# Edits to a nanobody designed against a DUF5348 protein

The target was a DUF5348 domain-containing protein from Clostridia.

Target sequence: MREGRLGYNSSNRRYGILSSDLWIDTGLHCGECLQILMDGKWVQTRMEMDAARNWYLVGTPYRGDLEYIQARI

Starting nanobody, numbered sequentially along its chain: EVQLVESGGRLVRTGGSLRLSCAASGRLSSISHVGWFRQAPGKEREVVAAISIRSGRTWHADFVKGRFTISRDNAKNTVYLQMNSLKPEDTAVYYCAAADLLFDGSLKSYWGQGTQVTVSS

Backbone model:
């Protein structure tokens, strides 16, 4: 799996994954699955956009401000 | 290192209003999000509303839109859930939860013990 931190990519307005300042994914699309590191475990989730155009992680309260979260795909 | 205490849950009639409080203490500097969850007997826990601490952006689940409002008072380290037009299906234990974004990018969750909300006909 490719691992890094969520980062907002202003050029495409999506959250991608950065590793050592390099995009290993330049921007996840709506419906794409990822894992985030939560309470010591890799938790499966999905990147989506709501009607107010906030990116969010399905099944979590994380809406907007998703930068720096440890993620892997 | 973070403690959350919910209060305000009680019995109310259908159509009534109630405000829940979540008081936070401890090391709060890296808390990224606070949310309200609920769990009715025999059902899975579900997210009701959330607020981003850094931006103040709020989110409310579709099943409570127009009826519930999350807000915060930074001076008191307290997050609120204003619940209006209550229905029997809102009966549940309501939990406050906080997400702490650690320096390594991992998330640590903290949960309160819950407060019972009961809506009678």

All structures and effects on binding were computed rather than measured, and are best read as plausible estimates.

## Ser55 to Pro

Following the edit of Ser55 to Pro in the binder's CDR2, the target was predicted to be bound less well than by the starting design, the initial baseline. The serine had formed a hydrogen bond with target Asp65, whereas the variant could not be placed reliably on the target. Proline lacks both a hydroxyl and a backbone NH and restricts the backbone, so it may have removed that bond or distorted the loop. Ser55 was kept.

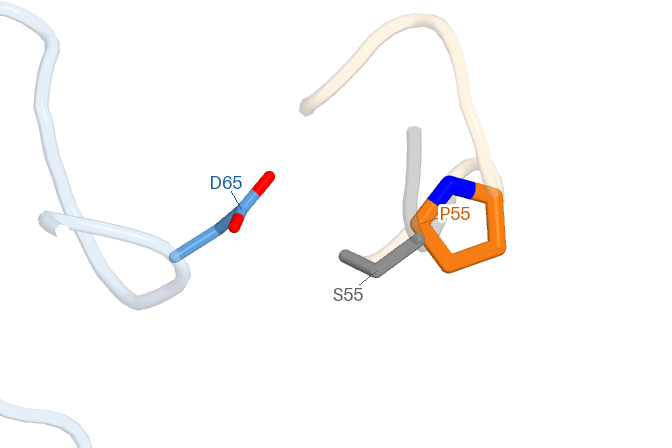
Ser55 to Pro, with the old side chain in gray, the new one in orange and target Asp65 in blue. In every panel, a dashed line is a polar contact in that particular model; the text goes by what most predictions agree on, which may be fewer bonds.

## Ser106 to Val and Lys108 to Tyr

Owing to the paired CDR3 edits Ser106 to Val and Lys108 to Tyr, the modelled complex weakened sharply. In the baseline, Ser106 rested against target Leu37, and Lys108 only grazed target Asp39. The variant had no dependable binding mode. A branched side chain at 106 or a bulky, uncharged ring at 108 might have disturbed this stretch, but their effects could not be separated. Both edits were dropped.

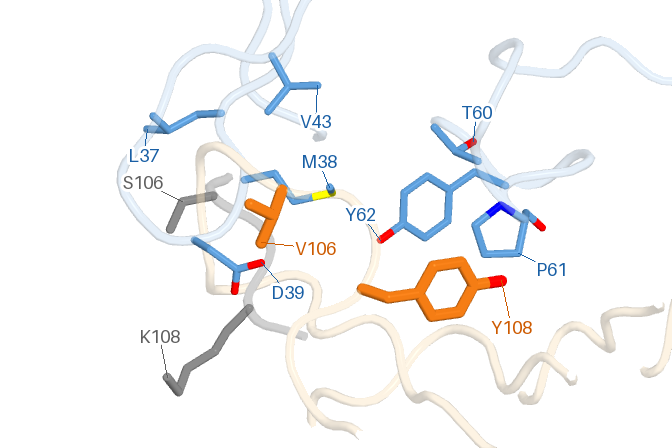
Ser106 to Val and Lys108 to Tyr, laid onto the baseline pose near target Leu37, Met38 and Asp39.

## Leu107 to Ile

As for Leu107 to Ile in CDR3, the binder was predicted to bind about as well as before. Both residues made backbone-to-backbone hydrogen bonds with target Leu37 and Asp39 and lay against target Met38, Tyr62 and Ile69, suggesting that this hydrophobic patch accepted either isomer. New contacts of binder Val47 with target Gly59 and binder Arg54 with target Asp65 brought no clear benefit. The baseline retained leucine.

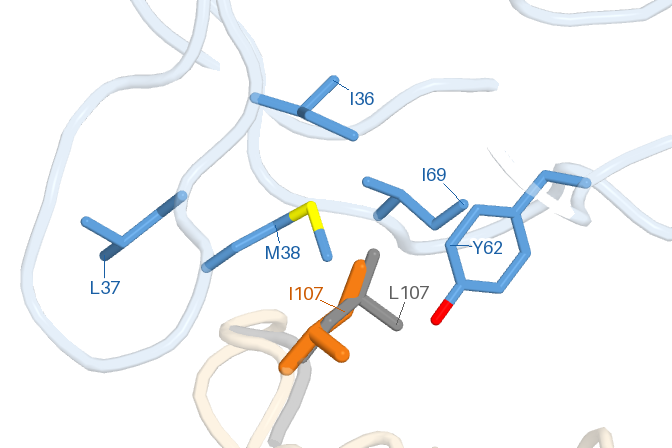
Leu107 to Ile among target Ile36, Leu37, Met38, Tyr62 and Ile69.

## Arg57 to Tyr

Following Arg57 to Tyr in CDR2, the target was expected to be bound about as well as by the baseline. The arginine had only brushed target Asn54 and Gly64. The tyrosine settled against Asn54, and the backbone of binder Ser55 gained a hydrogen bond to target Asp65. These additions apparently contributed little, and the edit was not carried forward.

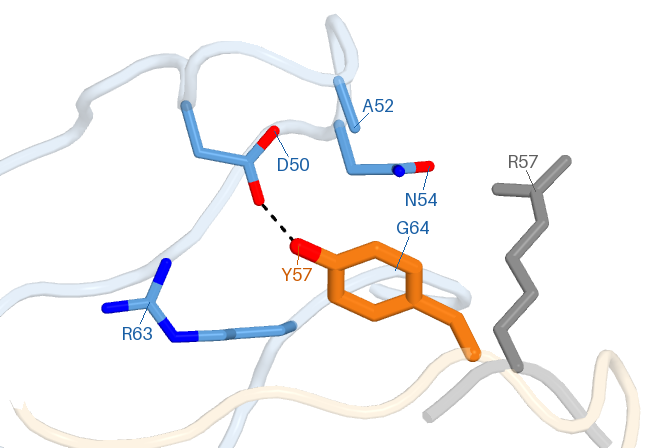
Arg57 to Tyr near target Asn54, Arg63 and Gly64.

## Ala99 to Val

Owing to Ala99 to Val in CDR3, the predicted complex strengthened. Alanine had contacted only Tyr62 of the target, while valine reached Pro61 as well. Elsewhere, binder Ser32 gained a hydrogen bond to target Tyr62, and binder His33 and Val47 came against target Pro61 and Gly59, respectively. The larger nonpolar side chain probably filled space beside the proline and tyrosine rings and seated this target loop more snugly. This variant became the baseline.

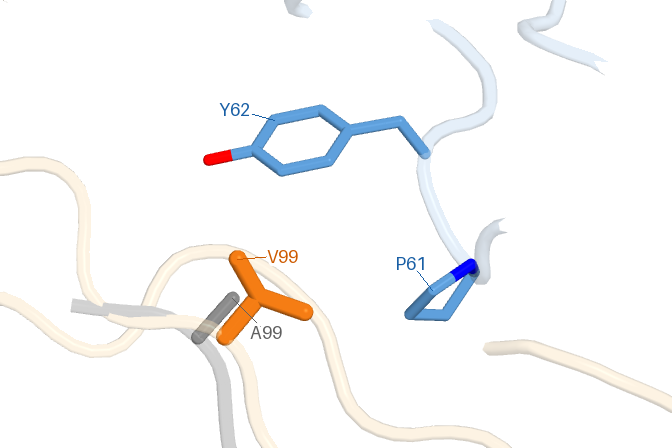
Ala99 to Val beside target Pro61 and Tyr62.

## Gly105 to Gln

As for Gly105 to Gln in CDR3, the binder ended up with far worse predicted binding. The glycine backbone had been hydrogen-bonded to the backbone of Gln70, in a target strand, and no trustworthy arrangement emerged for the variant. Glycine permits close approach and unusual backbone angles, either of which this pairing may have required. Gly105 stayed.

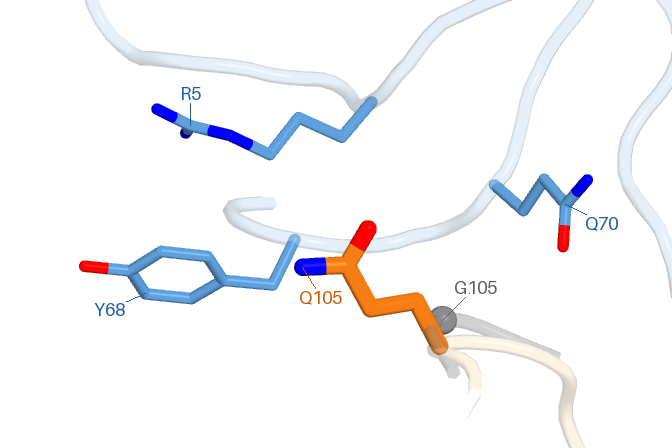
Gly105 to Gln with target Arg5, Tyr68 and Gln70.

## Ser30 to Arg

Following Ser30 to Arg in CDR1, predicted binding to the target roughly matched that of the baseline. Neither residue made a lasting contact with the target, so the long, charged side chain was presumably accommodated in solvent. The edit was not adopted.

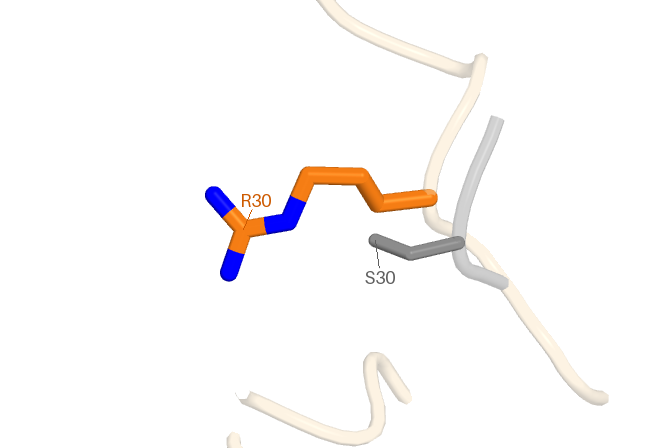
Ser30 to Arg, with no target residue close enough to be drawn.

## Leu107 to Gln

Owing to Leu107 to Gln in CDR3, the computed complex became much weaker. Leucine had sat against target Met38, Tyr62 and Ile69 while its backbone paired with Leu37 and Asp39. With glutamine, the binder's placement was uncertain. Since isoleucine had been tolerated, the likely cause was polarity: an amide is costly to bury among hydrophobic side chains. The baseline was unchanged.

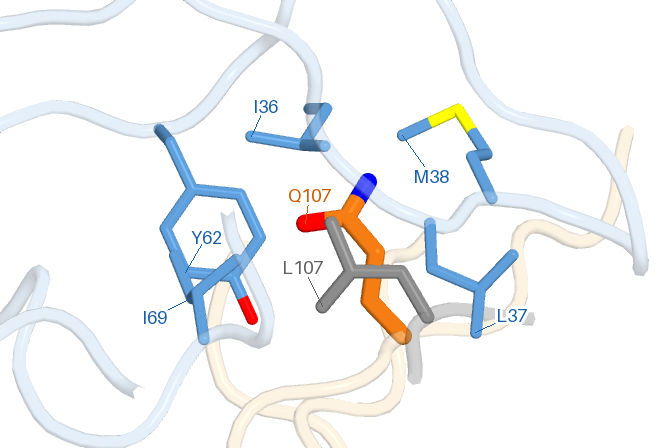
Leu107 to Gln, laid onto the baseline pose among target Met38, Tyr62 and Ile69.

## Ser109 to Arg

As for Ser109 to Arg in CDR3, the binder was expected to bind far worse. Serine had hydrogen-bonded to target Asp39 through both its backbone and its side chain, and the variant yielded no reliable complex. Although arginine can pair with aspartate, it was probably too long for a site where a short hydroxyl already reached its partner. Ser109 was retained.

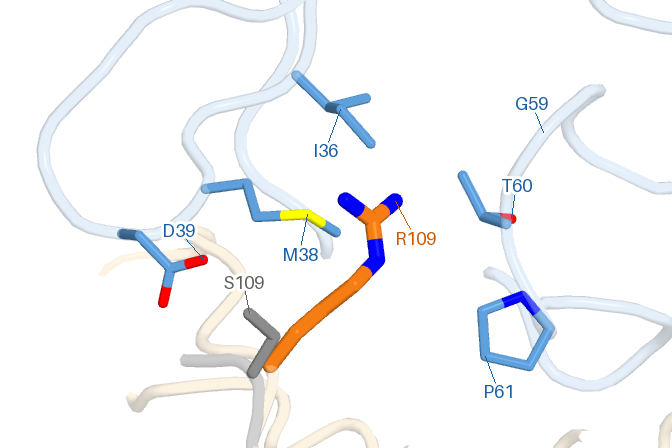
Ser109 to Arg, superimposed on the baseline pose near target Met38, Asp39 and Thr60.

## Gly35 to Arg

Following Gly35 to Arg in CDR1, the target was predicted to be bound far more weakly than by the baseline. Glycine had made only marginal contact with target Pro61, and the variant found no well-defined position. The space beside the proline was presumably too small and too nonpolar for a large, charged residue. The edit was discarded.

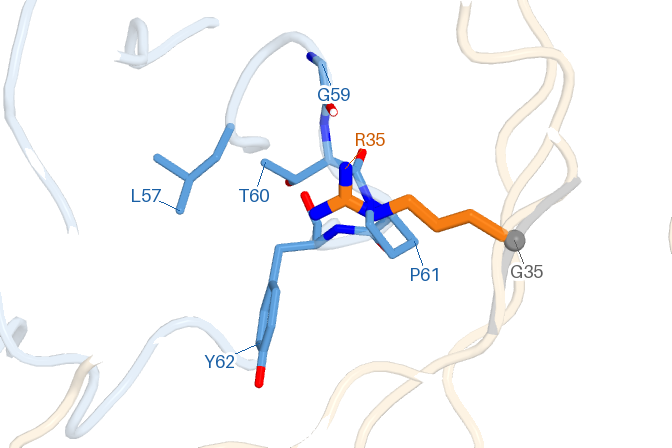
Gly35 to Arg, laid onto the baseline pose beside target Thr60, Pro61 and Tyr62.

## Val99 to Ala and Lys108 to Arg

Owing to Val99 to Ala together with Lys108 to Arg, both in CDR3, the modelled complex weakened. Residue 99 kept its contact with target Tyr62 but lost Pro61. The hydrogen bond from binder Ser32 to Tyr62 and the contact of binder His33 with Pro61 also disappeared, although binder Arg57 gained a hydrogen bond to target Asn54. Arg108, like the lysine, only skimmed target Asp39. Because valine alone had earlier improved on alanine, its removal was the likelier cause. Neither edit was kept.

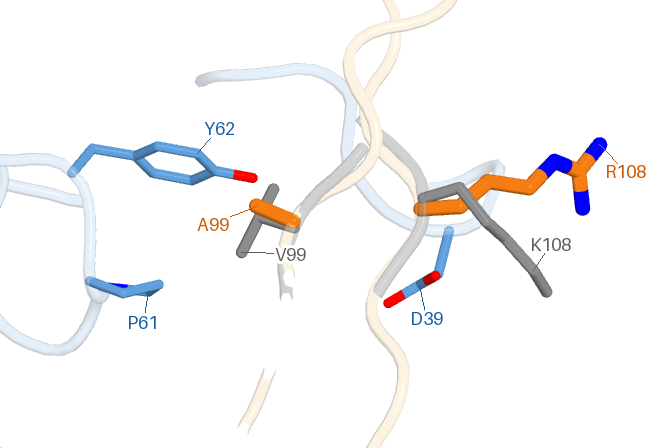
Val99 to Ala and Lys108 to Arg with target Asp39, Pro61 and Tyr62.

## Arg54 to Lys

As for Arg54 to Lys in CDR2, the binder ended up with about the same predicted affinity. In the baseline, arginine formed a salt bridge with target Asp65, whereas the shorter lysine held no consistent contact. The bridge therefore seemed to add little, as is common for charge pairs exposed to water. Arg54 remained.

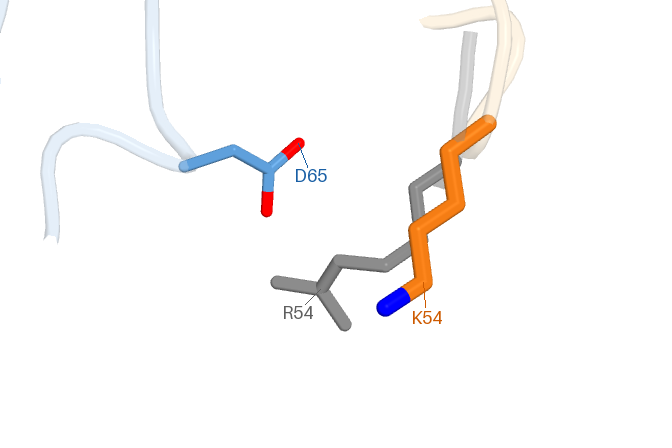
Arg54 to Lys near target Asp65.

## Leu107 to Ile alongside Val99

Following Leu107 to Ile, now in a CDR3 carrying Val99, the target was predicted to be bound better than by the baseline. Isoleucine preserved the backbone bonds to target Leu37 and Asp39 and the contacts with Met38, Tyr62 and Ile69, and it also reached target Ile36. Binder Ser32 lost its hydrogen bond to Tyr62, and binder Val47 lost contact with target Thr60.

The same edit had been neutral with Ala99. Since residues 99 and 107 both touched Tyr62, valine may have adjusted the local fit in favor of isoleucine's shape. This variant became the baseline.

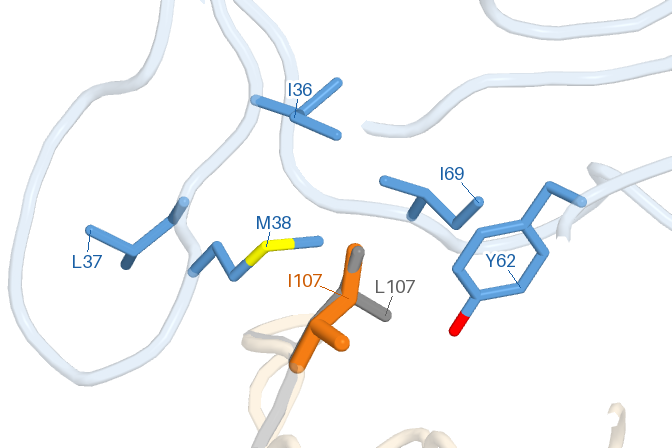
Leu107 to Ile with target Ile36, Leu37, Met38, Tyr62 and Ile69.

## Val99 to Lys

Owing to Val99 to Lys in CDR3, the predicted complex weakened greatly. Valine had fitted against target Pro61 and Tyr62, while the lysine variant could not be positioned with any certainty. Together with the alanine results, this suggested that the site rewarded modest nonpolar bulk but could not house a long, charged chain. Val99 was kept.

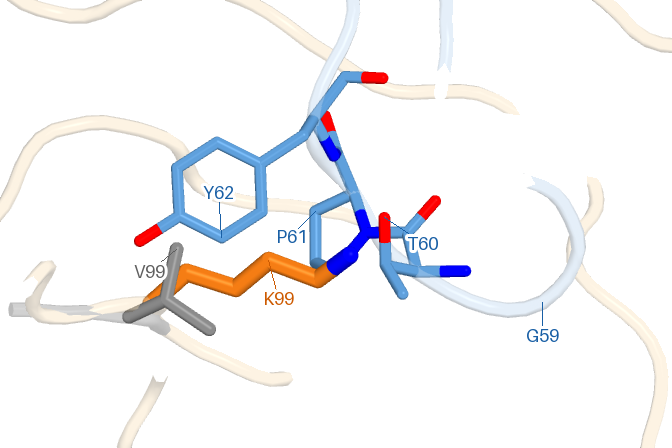
Val99 to Lys, superimposed on the baseline pose near target Gly59, Thr60, Pro61 and Tyr62.

## Leu101 to Ile

As for Leu101 to Ile in CDR3, the binder was computed to bind far worse. Leucine had lain against target Tyr68 and Ile69. Isoleucine kept Ile69 but touched Tyr62 in place of Tyr68. Moving the branch point toward the backbone may have cost the reach to Tyr68 or strained the loop, though the contacts did not fully explain so large a loss. Leu101 was retained.

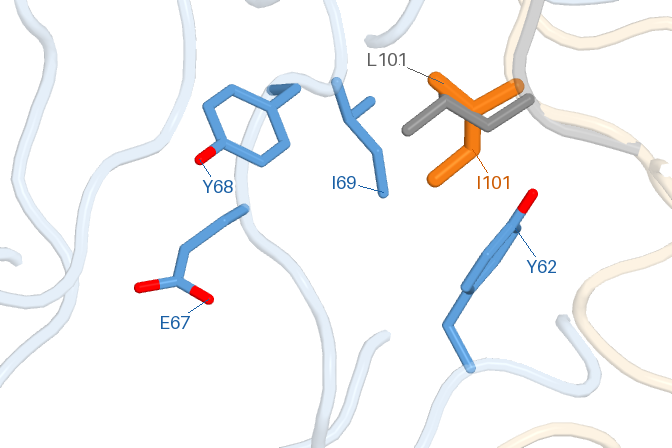
Leu101 to Ile among target Tyr62, Glu67, Tyr68 and Ile69.

## Ile31 to Phe and Gly35 to Ala

Following Ile31 to Phe and Gly35 to Ala in CDR1, the target was predicted to be bound far better than by the baseline. Residue 31 had no persistent target contact before or after, but Ala35 rested against target Pro61, which glycine had scarcely reached. Binder Ser32 regained its hydrogen bond to target Tyr62, and binder Val47 took over contact with target Thr60 from binder Phe37. Hydrogen bonds from binder His33 to the target Gly64 backbone and from binder Ser52 to target Asp65 were lost.

A methyl group plausibly filled a gap too small for arginine. However, neither edit was tested alone, and Phe31 could have helped indirectly by shaping CDR1. Both were carried forward.

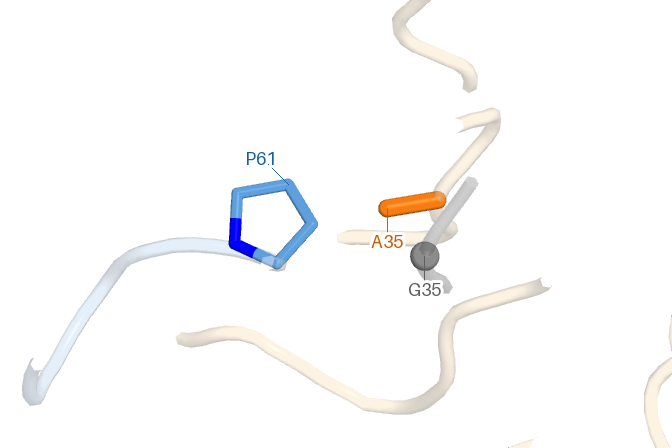
Gly35 to Ala beside target Pro61.

## The resulting design

The best design overall combined Ile31 to Phe, Gly35 to Ala, Ala99 to Val and Leu107 to Ile, and was predicted to bind far better than the starting nanobody, with a confidently modelled interface.

Final sequence: EVQLVESGGRLVRTGGSLRLSCAASGRLSSFSHVAWFRQAPGKEREVVAAISIRSGRTWHADFVKGRFTISRDNAKNTVYLQMNSLKPEDTAVYYCAAVDLLFDGSIKSYWGQGTQVTVSS

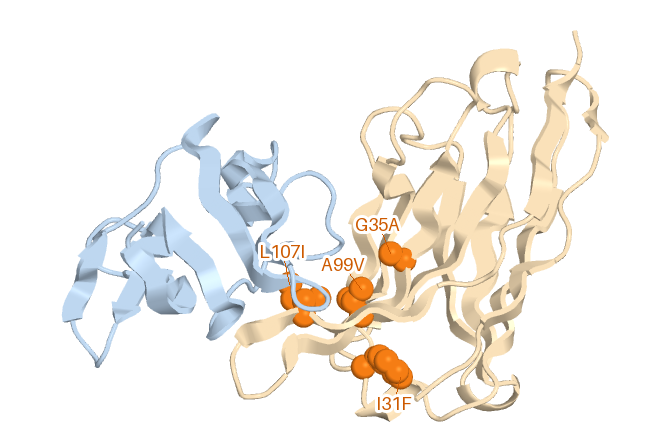
The whole final complex, with the target in pale blue, the binder in pale orange and the side chains that differ from the start as orange spheres.

## What the predictions favored

The predictions favored a close, largely nonpolar fit around target Pro61 and Tyr62. Binder His33, Ala35, Phe37, Ala50 and Val99 surrounded the proline, Ser32 hydrogen-bonded to the tyrosine, and Val47 and Trp59 met the flanking loop residues. Compact side chains suited this region: valine at 99 and probably alanine at 35, which was tested only with Phe31.

They also favored preserving the backbone hydrogen bonds of CDR3, from binder Phe103 to target Arg5, Gly105 to Gln70, and Ile107 to Leu37 and Asp39. The preferred binder residues here were leucine at 101, glycine at 105, serine at 109 and a branched hydrophobic residue at 107, with isoleucine ahead once Val99 was present.

The predictions argued against long, charged side chains at binder positions 35, 99 and 109, glutamine at 105 or 107, isoleucine at 101, proline at 55, and Val106 combined with Tyr108. The edits at 30, 54 and 57 made little difference. Overall, small adjustments to nonpolar fit appeared to offer more than changes at the edge of the interface.